The target is Hsp70-Hsp90 organising protein from Dinophyceae.

Target sequence, possibly a single domain: MEDPKAAEAKARGNAAFAEKDFATAIKHFTEAISHSTHHVFYSNRSACYASLGEYEKALEDGSECVKLKPDWPKGYARKGLAEFFLKRYDEAAETYKKGLELAPEDPSLKEGLQKVMDAKYDVSPAASSSDSAEDLFGKFDANSLTMAAARNPRVKEHLH

Starting minibinder sequence: SEEKEEELKRLLLEINKDVLEDKIEQLLEIAKKEGFEGFIEKAEELLKELKNVKGVEEAIELVKKIQEVAKEIIILRKAPRKFIDD

Here is the predicted structure of the unmutated complex.
Amino acid sequence: MEDPKAAEAKARGNAAFAEKDFATAIKHFTEAISHSTHHVFYSNRSACYASLGEYEKALEDGSECVKLKPDWPKGYARKGLAEFFLKRYDEAAETYKKGLELAPEDPSLKEGLQKVMDAKYDVSPAASSSDSAEDLFGKFDANSLTMAAARNPRVKEHLH
Amino acid sequence: SEEKEEELKRLLLEINKDVLEDKIEQLLEIAKKEGFEGFIEKAEELLKELKNVKGVEEAIELVKKIQEVAKEIIILRKAPRKFIDD
């Protein structure tokens, strides 16, 4: 049976989250928690904190989510993401692997573990083609920058 | 000549700083649109760092920082958001 005040606060938190007003969403999910302890409220608040760059708080809530519902794979995705941004790569890998024991084909958990391994070993080209700066900017590295500058007419005029 | 080579290096740096500024501003725009306040701050710090870049080696280091911020923004943006309704 869902507490009506928790349900109302949850709805307001969801609305604020949809508007990307994560600070307001946190206030509403915190209110929901004060009325009823539920792993989804902690999961949602963790996502809000991560979106704001408050990764220690995101980790606290992700960990509470896993504690409350250890058989729910999404809690491990929240916890692992926070650990990743805190650069706790060994912990993040363990967390993602535990989630994958529950849901071996979960794309979010698989991608999360791959990002941790890429960051831990500083390996990028073949393993992360879809998540590179290239997806956002196109080709962008020191070599591309140098080649673009060399083609600039002011540079060509300087070289004759 | 050394004078001509130094002038070329300064010109290349100026052109590169324009490109870097454009990329950082794109990151800032995305962070603002997504509400990623931590990345808004990071992008603004990168713009301040760019103004103080004096040489090619500093510009190359800034390219690496921009690439890293871009990767992190993509990872955060792709994080599951639909768990709210669950």
């Amino acid at each position: 049976m869902e507490d009506p005040k928790a349900a109302e606060a949850k709805a307001r938190g969801n609305a604020a989250f949809a508007e990307k007003d994560f600070a307001t969403a946190i206030k509403h999910f915190t209110e929901a928690i004060s009325h009823s302890t539920h792993h989804v409220f902690y999961s949602n608040r963790s996502a809000c904190y991560a979106s704001l760059g408050e990764y220690e708080k995101a980790l606290e809530d992700g960990s509470e989510c896993v504690k409350l519902k250890p058989d729910w794979p999404k809690g491990y995705a929240r916890k692992g993401l926070a650990e990743f941004f805190l650069k706790r790569y060994d912990e993040a890998a363990e967390t993602y692997k535990k989630g994958l024991e529950l849901a071996p084909e979960d794309p979010s958990l698989k991608e999360g573990l791959q990002k941790v391994m890429d960051a831990k070993y500083d390996v990028s080209p073949a393993a992360s083609s879809s998540d590179s700066a290239e997806d956002l900017f196109g080709k962008f590295d020191a070599n591309s920058l140098t080649m673009a500058a060399a083609r600039n007419p002011r540079v060509k005029e300087h070289l004759h | 000549s050394e004078e001509k080579e130094e002038e070329l290096k300064r010109l290349l740096l100026e052109i590169n700083k324009d490109v870097l500024e454009d990329k950082i501003e794109q990151l800032l725009e995305i962070a603002k649109k997504e509400g990623f306040e931590g990345f808004i701050e990071k992008a603004e710090e990168l713009l301040k760092e760019l103004k103080n870049v004096k040489g090619v080696e500093e510009a190359i280091e800034l390219v690496k920082k921009i690439q890293e911020v871009a990767k992190e923004i993509i990872i955060l943006r792709k994080a599951p958001r639909k768990f709210i309704d669950d």

All structures here are computer models, and every effect on binding is predicted from them rather than measured.

## Candidate 1: L11E and F36L

Given the binder replacements L11E and F36L, this candidate is expected to bind far more weakly than the starting design. L11, in the binder's first helix, originally lies against target R154, V155 and H158, while F36, in the following loop, meets target S51. The variant has no reliable docked structure. Lost nonpolar surface at either position could be responsible, and the starting design stays as the current lead.

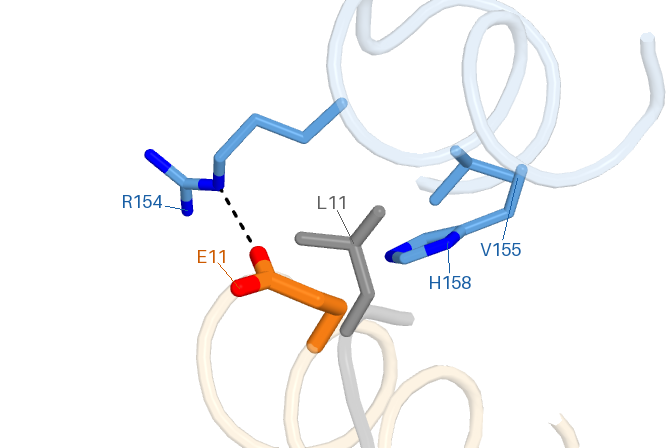
L11E beside target R154, V155 and H158, with the old side chain gray, the new one orange and target residues blue. Here and below, any dashes link polar atoms that lie close in one sampled model; the text follows the consensus of the predictions, so the two can differ.

## Candidate 2: E72Q and K78R

With E72Q and K78R, the predicted outcome is looser binding than the current lead's. Both positions are in the binder's third helix. Glutamine keeps the contact with target F85 but, being neutral, gives up the salt bridge to target K87. Arginine preserves lysine's bridges to target E111 and D131. The missing charge pair may explain the decline, which new polar contacts from the binder's tail to target K74 and N14 do not offset. Neither replacement is kept.

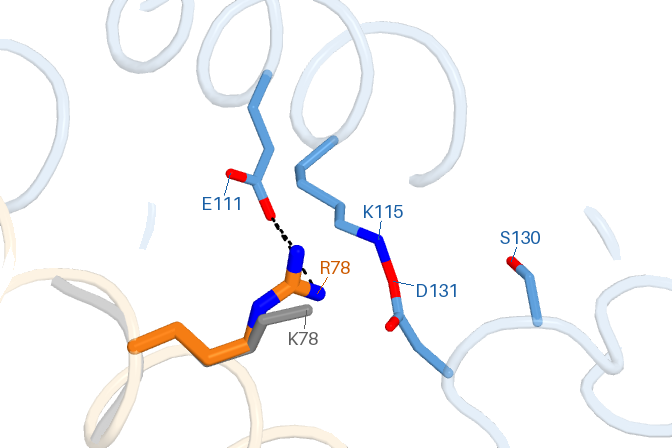
K78R with target E111, K115, S130 and D131.

## Candidate 3: I75E and R81L

Predicted binding by the I75E and R81L candidate trails far behind that of the current lead. In the binder's third helix, I75 nestles against target F84, F85 and K115, and R81 rests on target F17. The variant cannot be placed on the target with confidence. A carboxylate beside aromatic rings is plausibly costly, although R81L may contribute. Both replacements are dropped.

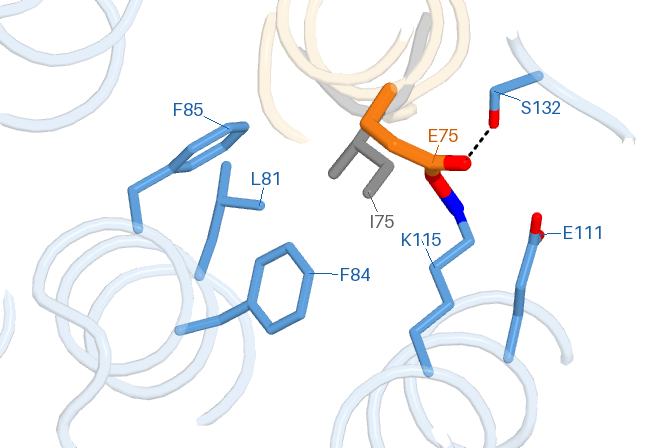
I75E among target L81, F84, F85 and K115.

## Candidate 4: I66K and I74P

What I66K and I74P do is sharply reduce predicted binding. Binder I66 normally touches target F137 and F140, and binder I74 lies against target D131. No dependable pose emerges for the pair. Lysine brings charge to an aromatic patch, while proline removes a backbone hydrogen-bond donor within the third helix, so either could be disruptive. The current lead stands.

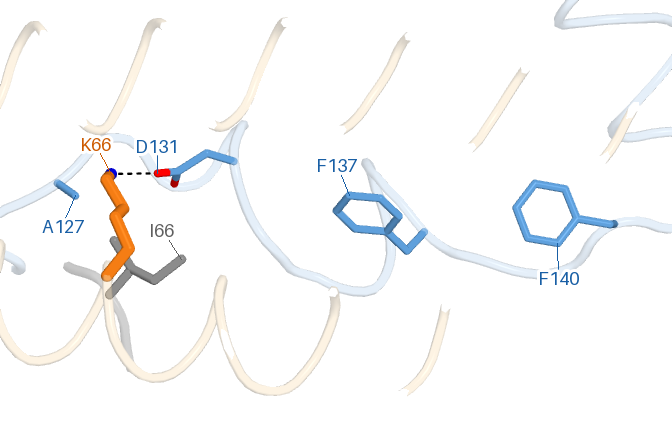
I66K near target A127, D131, F137 and F140.

## Candidate 5: I75F and I84Y

Given I75F and I84Y, the candidate is expected to fall well short of the current lead. Binder I75 sits against target F84, F85 and K115, and I84, in the binder's tail, fits among target N14, F17, F29 and N44. With aromatic rings at both positions, the docking becomes uncertain. Crowding is a possible cause, but it cannot be assigned to one site. Neither ring is retained.

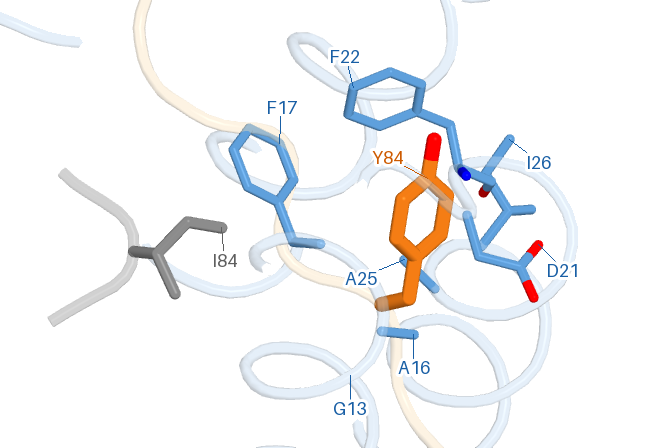
I84Y, overlaid on the earlier design's pose, near target G13, A16, F17 and F22.

## Candidate 6: F36W and L76V

For F36W with L76V, the forecast is much looser binding. In the current lead, binder F36 meets target S51, and binder L76 reaches target A50, S51 and F85. The models settle on no trustworthy arrangement for the variant. Tryptophan adds bulk, while valine has less reach and is less comfortable in a helix, suggesting that hydrophobicity alone is insufficient here. The pair is set aside.

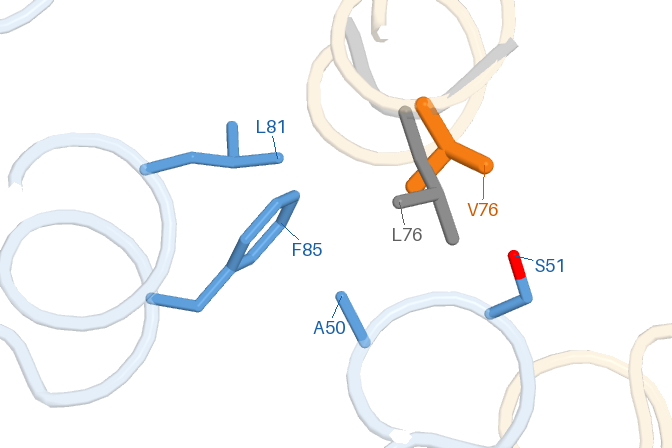
L76V, overlaid on the earlier design's pose, with target A50, S51, L81 and F85.

## Candidate 7: E34K and K78R

Modelled binding by the E34K and K78R candidate is far below that of the current lead. Binder E34, late in the first helix, had formed a salt bridge with target K20, and binder K78 had paired with target E111 and D131. The variant's position on the target is unresolved. Since arginine kept its bridges in candidate 2, suspicion falls on E34K, which would put like charges together. The current lead is unchanged.

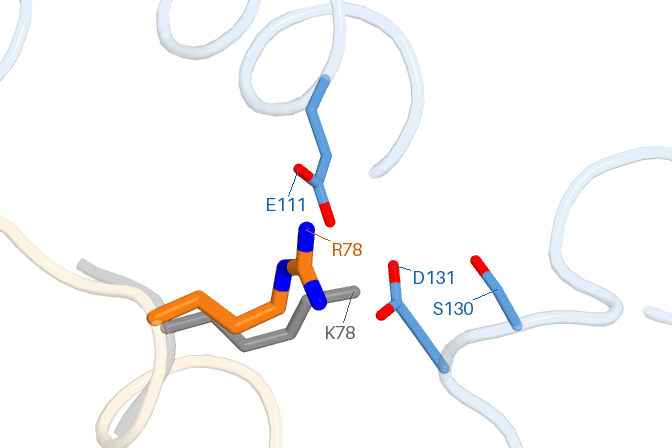
K78R, overlaid on the earlier design's pose, with target E111, S130 and D131.

## Candidate 8: E72L and I75W

The effect of E72L and I75W is to lower predicted binding. Binder L72 touches target F84 as well as F85 but cannot form the salt bridge to target K87. Binder W75 keeps isoleucine's partners and extends to target L81, E111 and G112, while binder L76 loses target F85. Position 75 can evidently hold a large ring, yet the wider contact brings no net gain. As in candidate 2, the lost bridge may matter. Neither replacement carries forward.

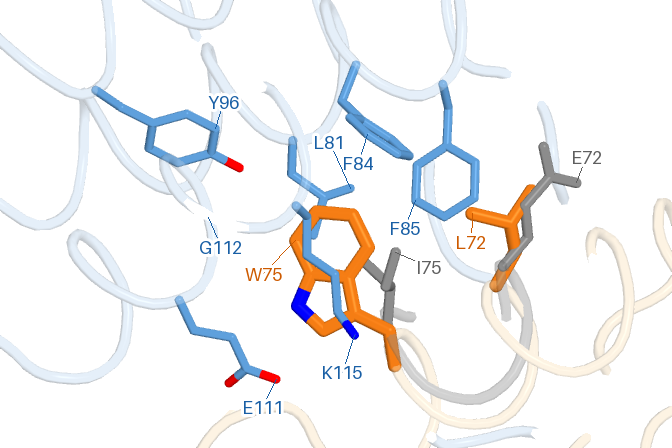
I75W and E72L with target L81, F84, F85, E111 and K115.

## Candidate 9: G35A and L76H

Given G35A and L76H, binding is expected to be much weaker than the current lead's. Binder G35, in a loop, only grazes target K20, F22, S51 and L52, whereas binder L76 is seated against target A50, S51 and F85. No convincing complex results. Histidine's polar ring may suit that seat poorly, or alanine may restrict a turn that needs glycine's flexibility. Both are discarded.

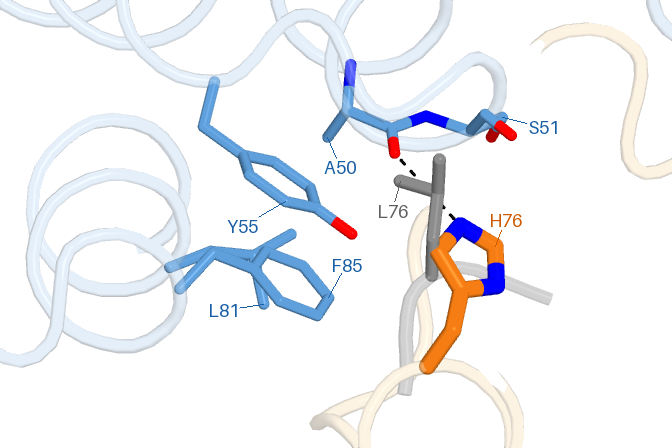
L76H with target A50, S51, Y55 and F85.

## Candidate 10: F39E and R77K

For F39E with R77K, the prediction is a far looser complex. Binder F39, in the second helix, merely brushes target Y55 and F85, and binder R77 has only slight contact with target L136. Even so, the variant lacks a credible pose. These marginal contacts do not explain the loss, though exchanging a ring for a charge could disturb the binder's own fold. The current lead remains.

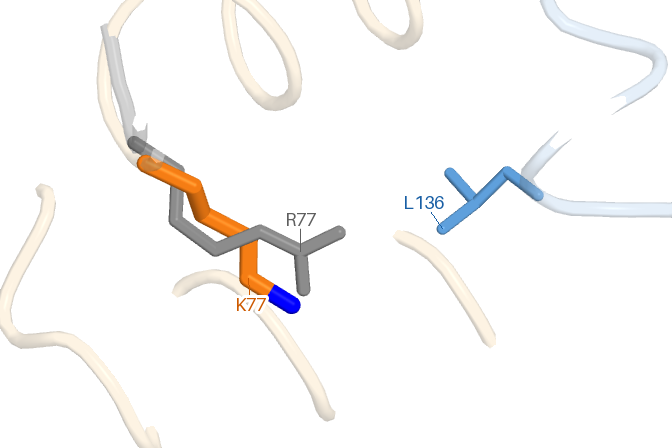
R77K, overlaid on the earlier design's pose, beside target L136.

## Candidate 11: L20E and L76Q

Computed binding by the L20E and L76Q candidate lags far behind the current lead's. L20, in the binder's first helix, had covered target F140 and L145, and binder L76 had met target A50, S51 and F85. With both leucines turned polar, the docking is unreliable, and the pair is dropped. Valine, histidine and glutamine at position 76 have each accompanied a large predicted loss, which suggests a preference for leucine, although each came with a second replacement.

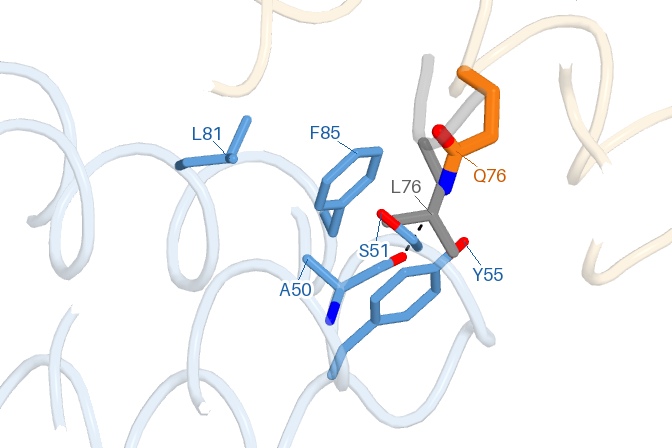
L76Q with target A50, S51, Y55 and F85.

## Candidate 12: E37A and F83G

What E37A and F83G do is boost predicted binding. At the start of the binder's second helix, E37 had leaned on target L52, whereas alanine only skims target S51 and L52. In the tail, F83 had lain against target K74 and R78, and glycine retains just a faint contact with K74. Meanwhile, binder D85 gains contact with target W72 and K74, and binder I74 with target S132. A smaller, more flexible residue may let the tail settle better, though the two replacements are not tested separately. This candidate becomes the current lead.

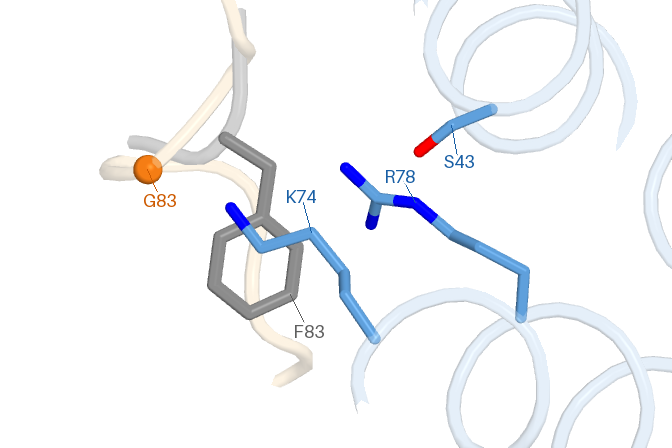
F83G with target S43, K74 and R78.

## Candidate 13: L47K and P80I

Given L47K and P80I, the candidate is expected to surpass the current lead in binding. Position 47, in the binder's second helix, makes no lasting target contact as either residue. At the end of the third helix, P80 had touched target S108 and formed a backbone hydrogen bond to target R78. Isoleucine instead lies against target F17 and A47.

Binder I15, F36 and V63 also gain contact with target A148, F22 and L145, respectively, while binder L8, L20 and R81 lose target L159, F140 and F17. The new hydrophobic contact at position 80 is a plausible source of the gain, but an indirect effect of L47K cannot be excluded. Both replacements enter the current lead.

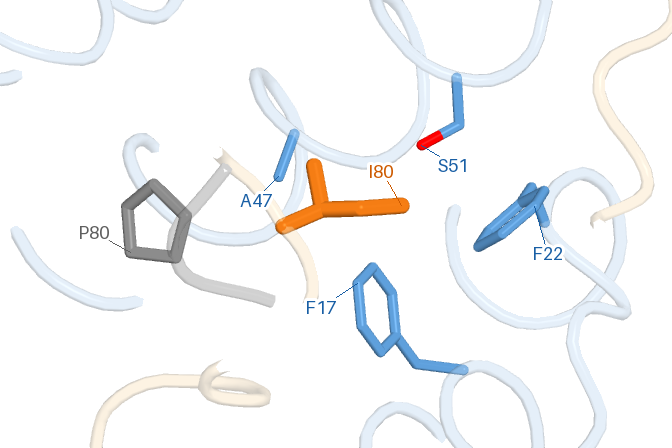
P80I, with the old binder overlaid on the new pose, near target F17, F22, A47 and S51.

## Candidate 14: A59V and D85E

With A59V and D85E, the candidate is likely on par with the current lead in predicted binding. Position 59, in the binder's third helix, stays at the fringe of target L145. Binder D85 had touched target V40 and W72, hydrogen-bonded to target S43 and the N44 region, and formed a salt bridge with target K74. The longer glutamate keeps only a glancing contact with K74. That this costs so little suggests the network is dispensable. Neither replacement is adopted.

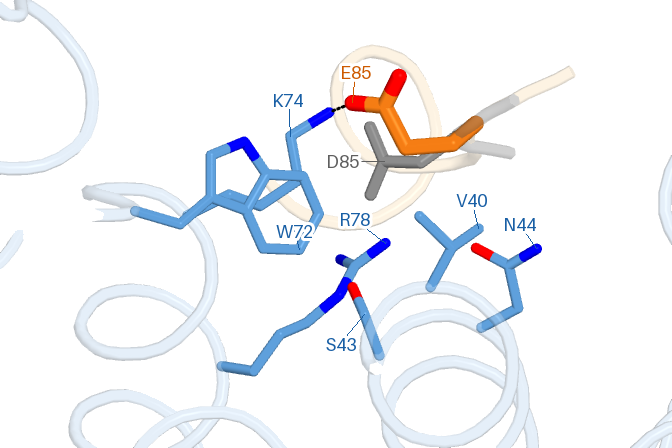
D85E with target V40, S43, N44, W72 and K74.

## Candidate 15: R10K and D85G

Predicted binding by the R10K and D85G candidate resembles that of the current lead. Position 10, in the binder's first helix, has no persistent target partner before or after. Glycine gives up all of binder D85's contacts, but binder D86 now forms a salt bridge with target K74, and the backbone of binder G83 hydrogen-bonds to the same lysine. The tail appears able to compensate by rearranging. The current lead is retained.

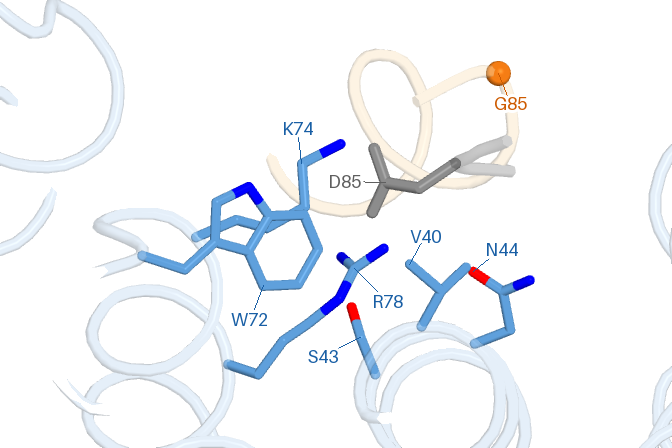
D85G with target V40, S43, N44, W72 and K74.

## Candidate 16: I73Y and D85T

Together, I73Y and D85T leave predicted binding about where it was. Tyrosine, in the binder's third helix, makes fuller contact with target L136 than isoleucine does. Threonine keeps aspartate's contacts with target V40, W72 and N44, loses the bond to target S43, and replaces the salt bridge to target K74 with a hydrogen bond. Charge at binder position 85 again seems optional. Neither replacement is taken up.

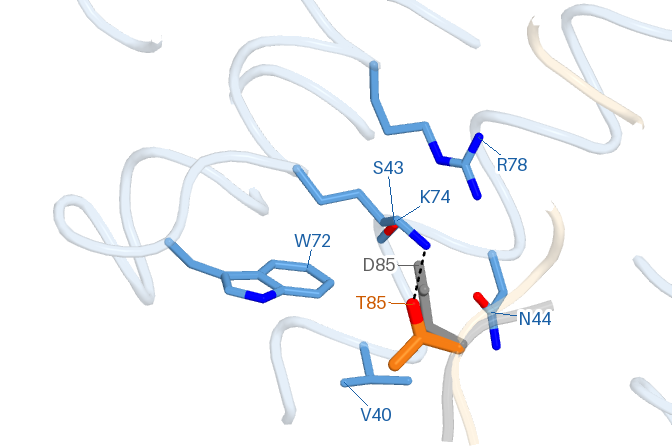
D85T with target V40, S43, N44, W72 and K74.

## Candidate 17: E7K and I74V

Given E7K and I74V, the candidate is expected to roughly equal the current lead in binding. Near the binder's N-terminus, E7 had rested against target H158, which lysine hardly reaches. Binder V74 keeps isoleucine's contacts with target S132 and L136 but loses D131 and A133. Modest trimming seems tolerable here, and unlike the proline of candidate 4, valine preserves the helix's backbone hydrogen bonding. The current lead stays.

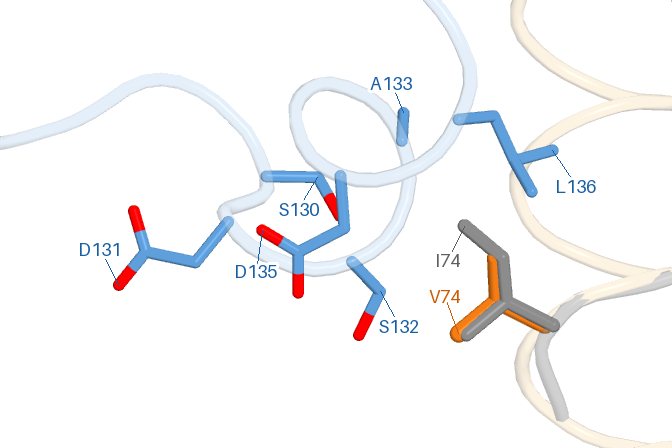
I74V with target D131, S132, A133 and L136.

## Candidate 18: F36Y and I80P

For F36Y with I80P, the predicted outcome is much looser binding than the current lead's. Binder F36 had met target F22 and S51, and binder I80 had covered target F17 and A47. The variant yields no well-defined complex. Restoring proline would be expected to forfeit isoleucine's contacts, but earlier designs dock with proline there, so tyrosine's added hydroxyl may also be at fault. Neither replacement is kept.

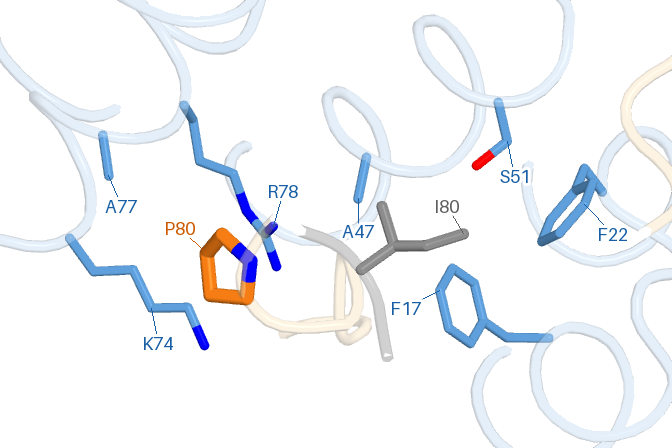
I80P, overlaid on the earlier design's pose, with target F17, F22, A47 and R78.

## The resulting design and what the target favors

The best design overall is candidate 13, which carries E37A, L47K, P80I and F83G. It has a confidently modelled interface and is predicted to bind far better than the starting design.

Final sequence: SEEKEEELKRLLLEINKDVLEDKIEQLLEIAKKEGFAGFIEKAEELKKELKNVKGVEEAIELVKKIQEVAKEIIILRKAIRKGIDD

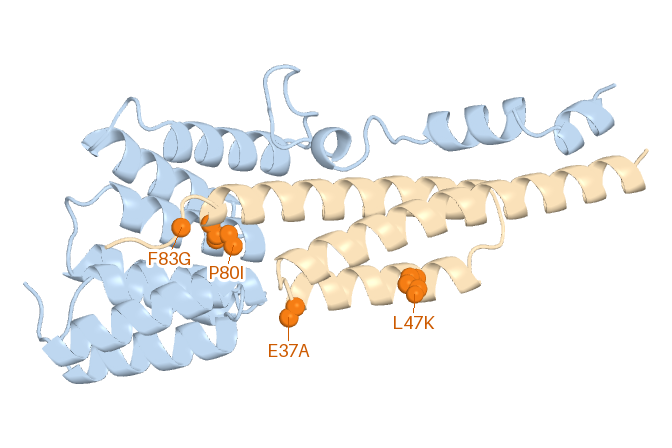
The whole final complex, with the target pale blue, the binder pale orange and side chains that differ from the start as orange spheres.

Because replacements come in pairs, preferences at single positions are inferences. The predictions favor nonpolar side chains along the binder's first and third helices: L11 against target R154 and V155, L20 against target L145, I66 against target F140, and I75 against target F84 and K115. Every candidate that puts a charge at one of these positions is predicted to bind far more weakly.

Shape also seems to count. The models favor binder L76 against target A50, S51 and F85, and binder F36 against target F22 and S51, over all the alternatives tried. Around target F17, they favor isoleucine at binder positions 80 and 84, with a flexible glycine at 83. Acidic residues at binder positions 34 and 72 appear worth keeping for their salt bridges to target K20 and K87, as does binder K78 opposite target E111. Position 85 is permissive despite its extensive contacts.

The predictions argue against charging the nonpolar contacts, neutralizing or reversing the acidic partners of the target's lysines, placing proline within the third helix, and adding aromatic bulk simply to cover more surface.